Minibinder design against a WGR domain-containing protein

The target was a WGR domain-containing protein from Anaerostipes hadrus, or possibly one domain of it, and the binder was a 72-residue miniprotein.

Target sequence: MLIMLKEEDRVINTQCISEIFIRYDNKKCEYDLICTLNQAVSGCNQKVLGRFESQEDAAAILENIVNQYGRGQRIYKMGKK

Starting binder: SEKNANGNYRFRATVRLKSGDVVALTMEFDDDGNLRSLAVRFGAPAAAFSYLFPGAPARSRERARERIRRFQ

A model of the two together, with the target as the first chain:
Amino acid sequence: MLIMLKEEDRVINTQCISEIFIRYDNKKCEYDLICTLNQAVSGCNQKVLGRFESQEDAAAILENIVNQYGRGQRIYKMGKK
Amino acid sequence: SEKNANGNYRFRATVRLKSGDVVALTMEFDDDGNLRSLAVRFGAPAAAFSYLFPGAPARSRERARERIRRFQ
Repeated sequence: MLIMLKEEDRVINTQCISEIFIRYDNKKCEYDLICTLNQAVSGCNQKVLGRFESQEDAAAILENIVNQYGRGQRIYKMGKK
Repeated sequence: SEKNANGNYRFRATVRLKSGDVVALTMEFDDDGNLRSLAVRFGAPAAAFSYLFPGAPARSRERARERIRRFQ
């Protein structure tokens, strides 16, 4: 499944993802949804998929990504909704 | 009951998706049952199981079951 990042000219294929998790960013006071890639890109193996105001908002999106992947969705668009 | 070093109760489960693909869930809850961590790993083993720590608070065990059900 291709994940289209909001406000970035970038997509990430779920075949390249080993893990998706939530991390709190103390500097921005937000919950970041992060993916870990199977191999590093430019010395970094983590990318931010989206940023949320709460743990529950980020968790809901993570659940939706995985469920749409499990339903055979070809494209998932990251957005505020 | 077994807490991790952060004072949270950790739960692990495997879930079979509608595609037949399997993912591994890792969740952490505090004493009040609030979700503190959620991670999904792709490429998990085919065996489906749920671990619920018997010493964990009933609230945390119930919240873990609820989270697992959302992936079906």

The target's site comprised a strand, Ser18 to Ile22, and a neighboring helical surface, Gln55 to Arg71. The binder's third strand paired with the target strand, while its other strands, loops and helix met the helical surface. All structures and binding outcomes here were computed, and none was measured experimentally. Each trial made several changes to the binder and was compared with the baseline, the best design up to then.

Trial 1. Leu17Gly/Asp21Glu/Ser37Thr/Arg41Phe altered a leucine resting on target Val66, Tyr69 and Gly70, an aspartate hydrogen-bonded to target Tyr69, a peripheral serine, and an arginine salt-bridged to target Glu19. Predicted binding was greatly reduced. Glu21 kept the hydrogen bond, but Gly17 only grazed the helix and Phe41 traded the salt bridge for contact with target Ser18. Lost nonpolar coverage and charge pairing may both have contributed.

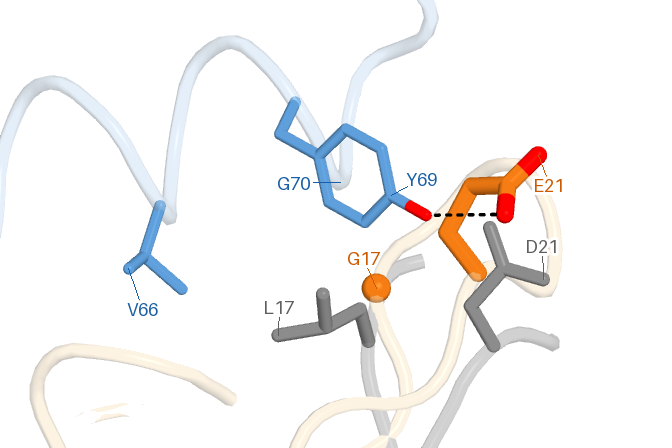
Asp21Glu and Leu17Gly near target Val66, Tyr69 and Gly70, with old side chains gray, new ones orange and target residues blue. In every panel, a dashed line is a polar contact in that particular model; the discussion ignores those that don't recur across predictions.

Trial 2. Leu17Arg/Arg36Tyr/Ala39Ser/Arg70Ile replaced the same leucine, along with residues touching target Gln55, Phe21, and Glu63 and Asn67, respectively. The set was expected to hurt badly, and the binder could not be placed reliably. Putting a charge on a largely nonpolar patch and removing the salt bridge from binder Arg70 to target Glu63 were plausible causes.

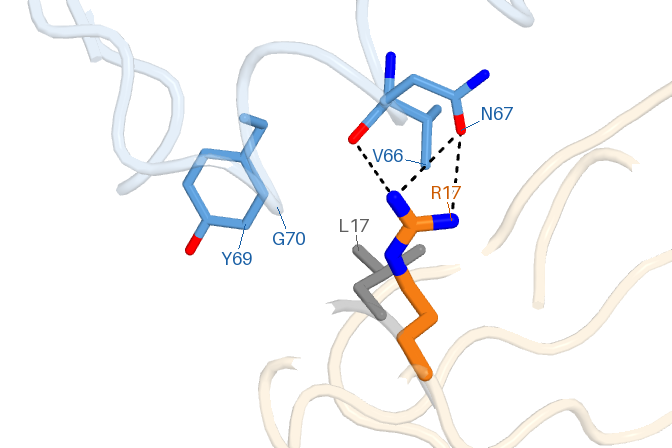
Leu17Arg beside target Val66, Asn67, Tyr69 and Gly70.

Trial 3. In Val23Ala/Leu35Ile/Arg41Val/Phe42Ile, the first three old residues contacted target Val66, Gln55 and Glu19, respectively. Binder Phe42 lay against target Ile17, Ile20 and Tyr69 and made a backbone hydrogen bond with target Ser18. The changes were predicted to destabilize the complex severely. Ile42 retained only the tyrosine contact, Ala23 lost touch with the target, and the Glu19 salt bridge disappeared. The shorter side chains probably left the site underfilled.

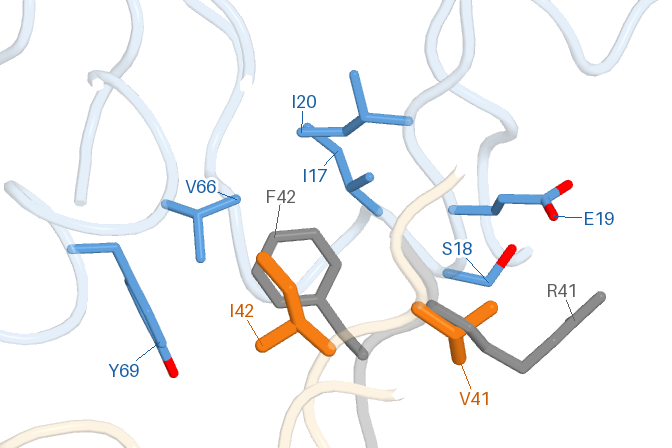
Phe42Ile and Arg41Val near target Ile17 through Ile20 and Tyr69.

Trial 4. Leu17Tyr/Leu35Phe/Ala39Lys/Phe42Met changed the leucines by target Val66 and Gln55, the alanine on target Phe21, and the phenylalanine by target Ile17. Predicted binding was essentially unchanged, so the starting design remained the baseline. Tyr17 still covered target Val66 and hydrogen-bonded to Asn67, Phe35 reached target Ala59, and Lys39 formed a salt bridge with target Glu19. Met42 preserved the backbone bond and touched target Ile17 and Tyr69. Keeping nonpolar bulk may have made the set tolerable, though gains could have masked losses.

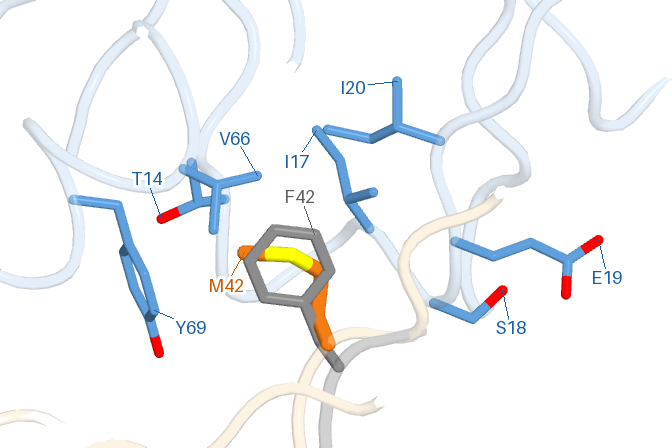
Phe42Met among target Ile17, Ser18, Ile20 and Tyr69.

Trial 5. Asp21Arg/Leu38Trp/Val40Asn/Phe42Tyr changed two residues touching target Tyr69, plus the middle of the paired strand. There, binder Leu38 and Val40 made backbone bonds with target Ile22 and Ile20, and their side chains covered target Ala59, Leu62 and Val66. Predicted binding fell sharply, with no dependable bound arrangement. Asparagine likely suited this greasy surface poorly, since burying an amide without partners is costly, and tryptophan may have been too large.

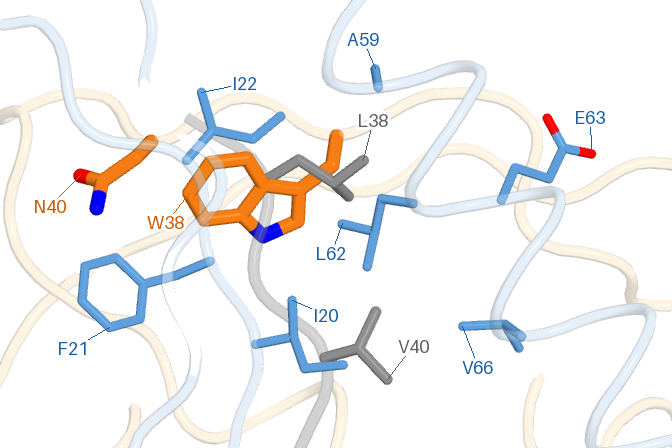
Leu38Trp and Val40Asn near target Ile20, Ile22, Ala59, Leu62 and Val66.

Trial 6. Leu17Met/Leu35Asn/Val40Asn/Phe42Val replaced the leucines by target Val66 and Gln55 and the strand residues flanking target Ile20. This combination was predicted to be strongly destabilizing, and the binder's position was uncertain. A polar residue at 40 and a small one at 42 could each have undermined the nonpolar center.

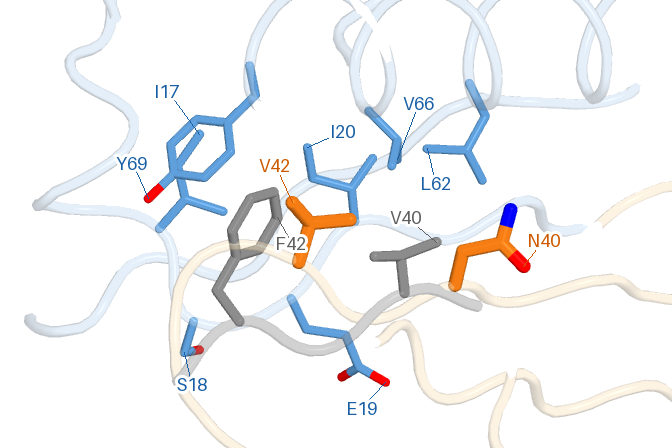
Phe42Val and Val40Asn near target Ile17, Ile20, Leu62, Val66 and Tyr69.

Trial 7. Lys18Ile/Leu35Met/Leu38Val/Arg70Lys altered a lysine near the like-charged target Arg71, the leucines on target Gln55 and Ala59, and the arginine paired with target Glu63. The changes were expected to hurt. Met35 gained a hydrogen bond to target Gln55, but Val38 lost the Ala59 contact and the backbone bond to Ile22, and Lys70 made no salt bridge. Binder Asp21 also lost its hydrogen bond. These losses apparently outweighed any relief of charge repulsion.

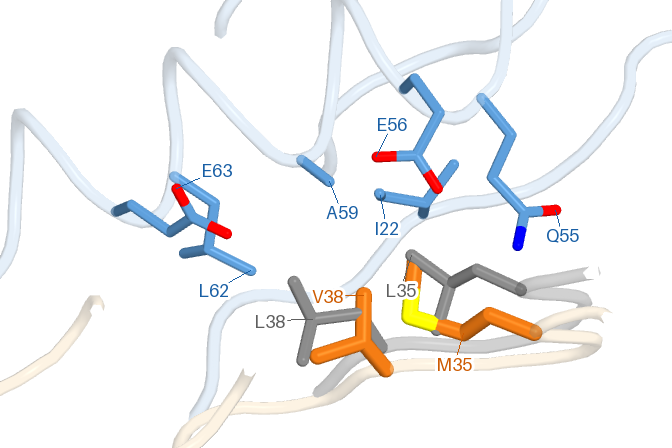
Leu38Val and Leu35Met near target Ile22, Gln55, Ala59 and Leu62.

Trial 8. Val15Ile/Ser19Asn/Glu28Asp/Phe71Leu changed two residues without steady target contact, a serine backbone-bonded to target Gly70, and a phenylalanine on target Glu63 and Val66. Predicted binding was improved, and this became the baseline. Asn19 kept the Gly70 bond and added one to the backbone of target Tyr69, while Leu71 touched the same residues as its predecessor. The added bond near the helix end may have helped, but no change was tested alone.

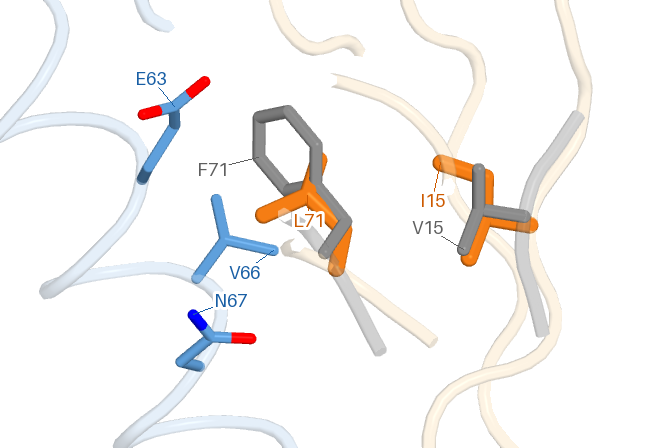
Phe71Leu and Val15Ile, shown with target Glu63, Val66 and Asn67.

Trial 9. Leu35Val/Phe42His/Arg67Gln/Leu71Phe replaced the leucine on target Gln55, the ring against target Ile17, Ile20 and Tyr69, an arginine salt-bridged to target Glu56 and Glu63, and the new leucine on target Val66. A large loss of binding was predicted. His42 kept only its backbone bond, Val35 hardly reached the target, and Gln67 offered just a hydrogen bond to target Glu63. The smaller, more polar histidine was a likely liability, since strand pairing survived while its side-chain packing did not.

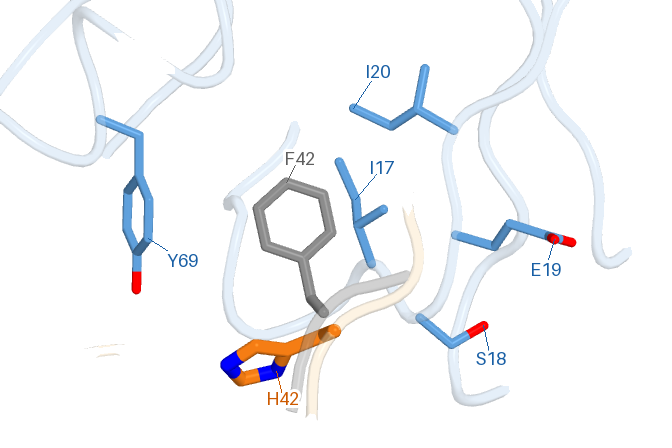
Phe42His near target Ile17, Ser18, Ile20 and Tyr69.

Trial 10. Leu17Val/Arg36Asp/Leu38Lys/Leu71Trp changed the leucines covering target Leu62, Val66 and their neighbors, and an arginine hydrogen-bonded through backbone to target Gln55. The set was expected to hurt greatly and gave no trustworthy placement. Lysine over the nonpolar target Leu62 was one suspect, although the other changes also altered size or charge.

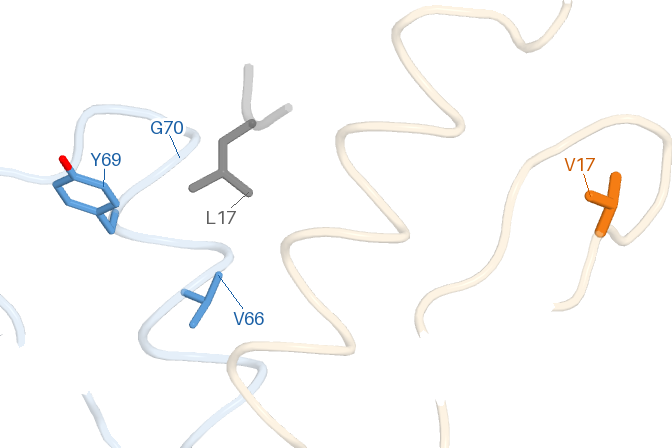
Leu17Val, laid onto the baseline's pose, beside target Val66, Tyr69 and Gly70.

Trial 11. Asn19His/Arg41Asn/Phe42Asp/Arg67Val replaced the asparagine bonded to the target's helix end, an arginine now only brushing target Glu19, the ring on target Ile20, and the arginine bridging target Glu56 and Glu63. Predicted binding was much reduced, and the model settled on no reliable complex. Aspartate at 42 would have put a charge against the target's isoleucines, probably at considerable cost.

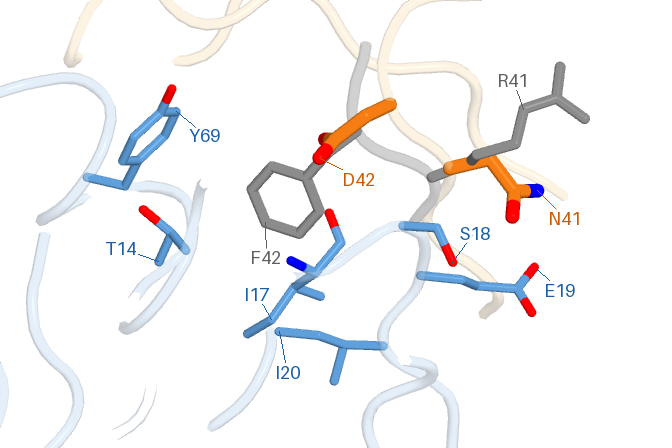
Phe42Asp and Arg41Asn, laid onto the baseline's pose, near target Ile17 through Ile20 and Tyr69.

Trial 12. Lys18Gln/Leu35Val/Val40Thr/Arg41Lys altered residues near target Arg71, Gln55 and Glu19, plus the valine on target Leu62 and Val66. These mostly conservative changes were predicted to destabilize the complex greatly. Thr40 kept its backbone bond but lost target Leu62, Val35 barely reached Gln55, and binder Arg70 lost its bond to target Asn67. Threonine resembles valine in shape, so its hydroxyl may have been unwelcome here.

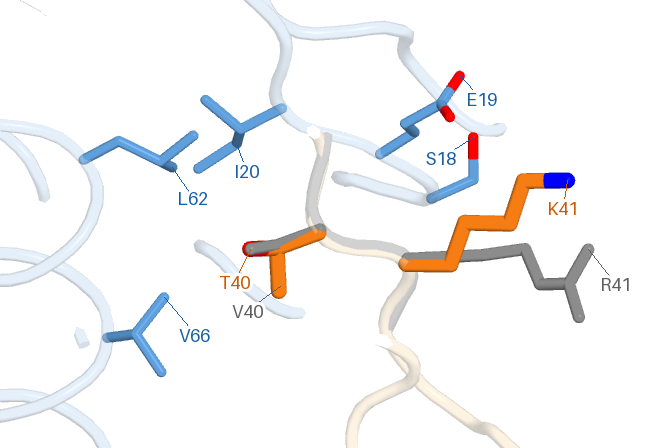
Val40Thr and Arg41Lys near target Glu19, Ile20, Leu62 and Val66.

Trial 13. Lys18Leu/Val23Ala/Leu38Lys/Arg67Val changed the lysine near target Arg71, a valine grazing target Val66, the leucine on target Ile22, Ala59 and Leu62, and the arginine paired with target Glu56 and Glu63. Predicted binding dropped steeply. Lys38 formed a salt bridge with target Glu63 but lost the backbone bond to Ile22, and Val67 scarcely touched the target. The new charge pair seemingly could not compensate for disrupted strand pairing and the other losses.

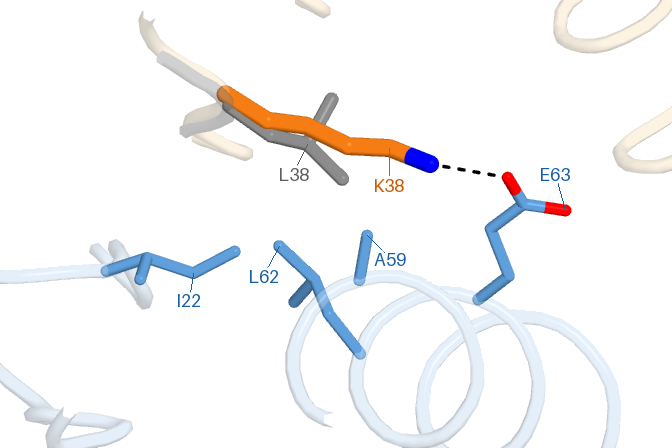
Leu38Lys near target Ile22, Ala59, Leu62 and Glu63.

Trial 14. Leu35Asn/Leu38Phe/Phe53Pro/Arg67Ile replaced the leucines on target Gln55 and Leu62, a loop residue without steady target contact, and the arginine bridging the target's glutamates. The set was expected to help and became the new baseline. Asn35 hydrogen-bonded to target Gln55, and Phe38 kept the backbone bond to Ile22 while spanning Ala59, Leu62 and Glu63. Broader coverage and a polar partner for the glutamine may explain the gain. Ile67 made almost no contact, so the lost salt bridges were dispensable in this combination.

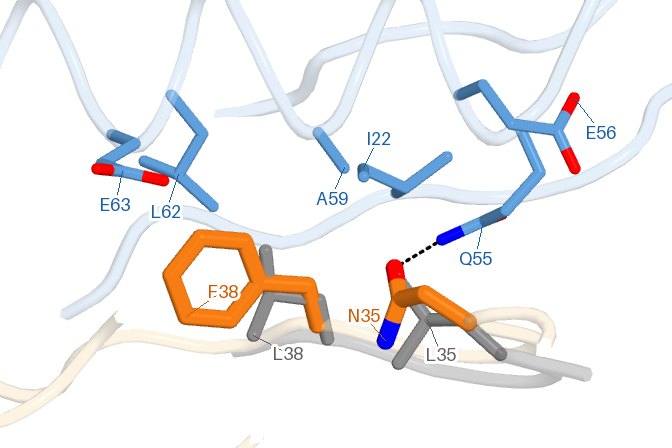
Leu38Phe and Leu35Asn near target Ile22, Gln55, Ala59, Leu62 and Glu63.

Trial 15. Asn8Tyr/Ile15Val/Asn35Ile/Phe38Tyr altered two residues without steady target contact, the asparagine bonded to target Gln55, and the ring over target Leu62. Predicted binding was reduced. Tyr38 reproduced the phenylalanine's contacts, whereas Ile35 lost the hydrogen bond and only skimmed the helix. That loss was the visible difference, though the added hydroxyl or effects within the binder could also have mattered.

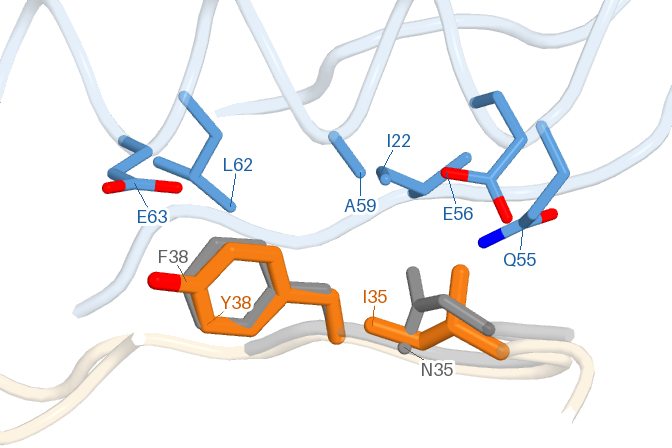
Phe38Tyr and Asn35Ile near target Gln55, Ala59, Leu62 and Glu63.

Trial 16. Leu17Gly/Asp21Ser/Ser37Met/Phe42Tyr changed three residues touching target Tyr69 and a serine at the fringe of target Gln55. The complex was predicted to be far less stable. Tyr42 maintained the old contacts, but Gly17 left target Val66 and Tyr69, and Ser21 lost the hydrogen bond to that tyrosine. As in trial 1, removing the side chain at 17 probably contributed.

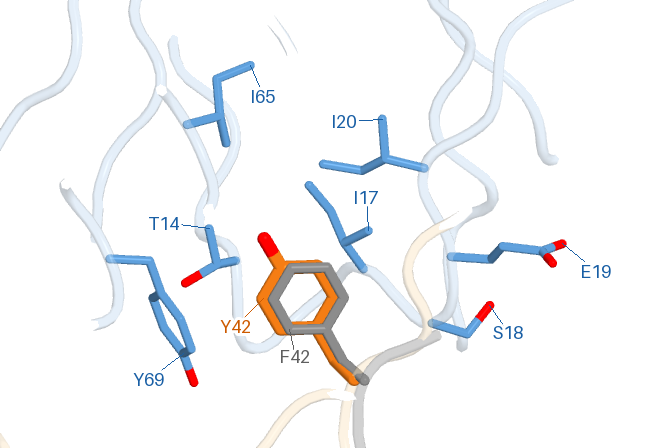
Phe42Tyr among target Ile17, Ser18, Ile20 and Tyr69.

Trial 17. Ala39Gly/Val40Gln/Arg41Gln/Leu71Lys replaced the alanine on target Phe21, the arginine near target Glu19, and the valine and leucine sharing target Val66. The changes were expected to hurt severely, leaving the binding mode unresolved. Glycine may have loosened the strand, while glutamine and lysine brought polar groups to a hydrophobic patch.

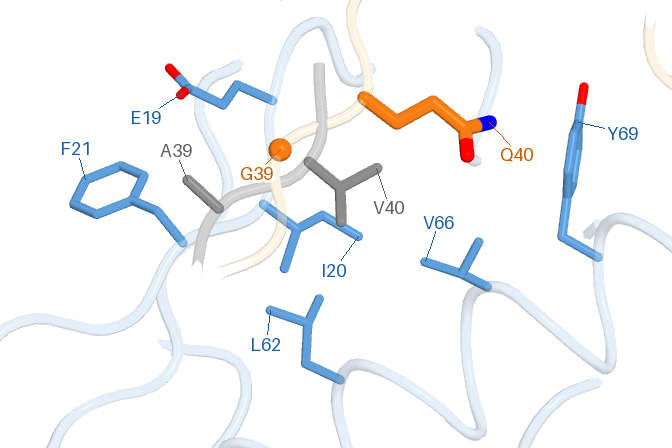
Val40Gln and Ala39Gly near target Ile20, Phe21, Leu62 and Val66.

The best design came from trial 14 and carried Val15Ile/Ser19Asn/Glu28Asp/Leu35Asn/Leu38Phe/Phe53Pro/Arg67Ile/Phe71Leu. Its predicted binding was improved over the start, and its interface was modelled with confidence.

Final binder: SEKNANGNYRFRATIRLKNGDVVALTMDFDDDGNNRSFAVRFGAPAAAFSYLPPGAPARSRERAREIIRRLQ

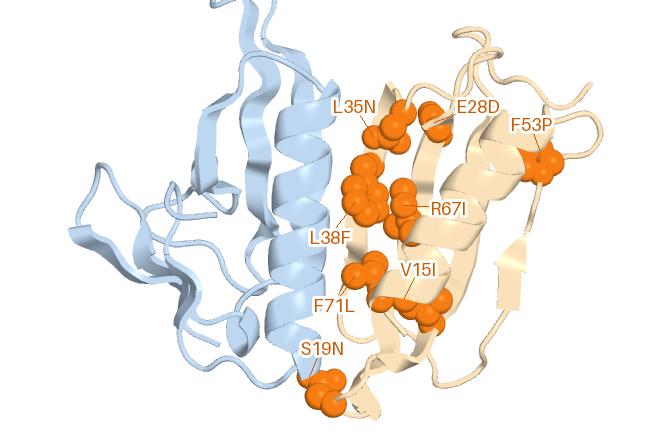
The final complex, with the target pale blue, the binder pale orange and side chains differing from the start as orange spheres.

The predictions favored a binder strand paired with target Ser18, Ile20 and Ile22, presenting nonpolar side chains at binder positions 38, 40 and 42. Phenylalanine was favored at 38, valine at 40 and phenylalanine at 42, where methionine was tolerated in one combination. Binder position 17 appeared to need a sizable side chain, leucine or possibly tyrosine, over target Val66, which binder Leu71 also covered.

Around this center, the favored design used polar contacts: binder Asn19 to the backbone at the target's helix end, Asp21 to target Tyr69, Asn35 to target Gln55, and Arg70 to target Glu63. With changes always made in groups, these preferences remained inferences. The predictions argued against polar residues at binder position 40, charged or short residues at 38 and 42, glycine at 17, and trading strand pairing for a salt bridge.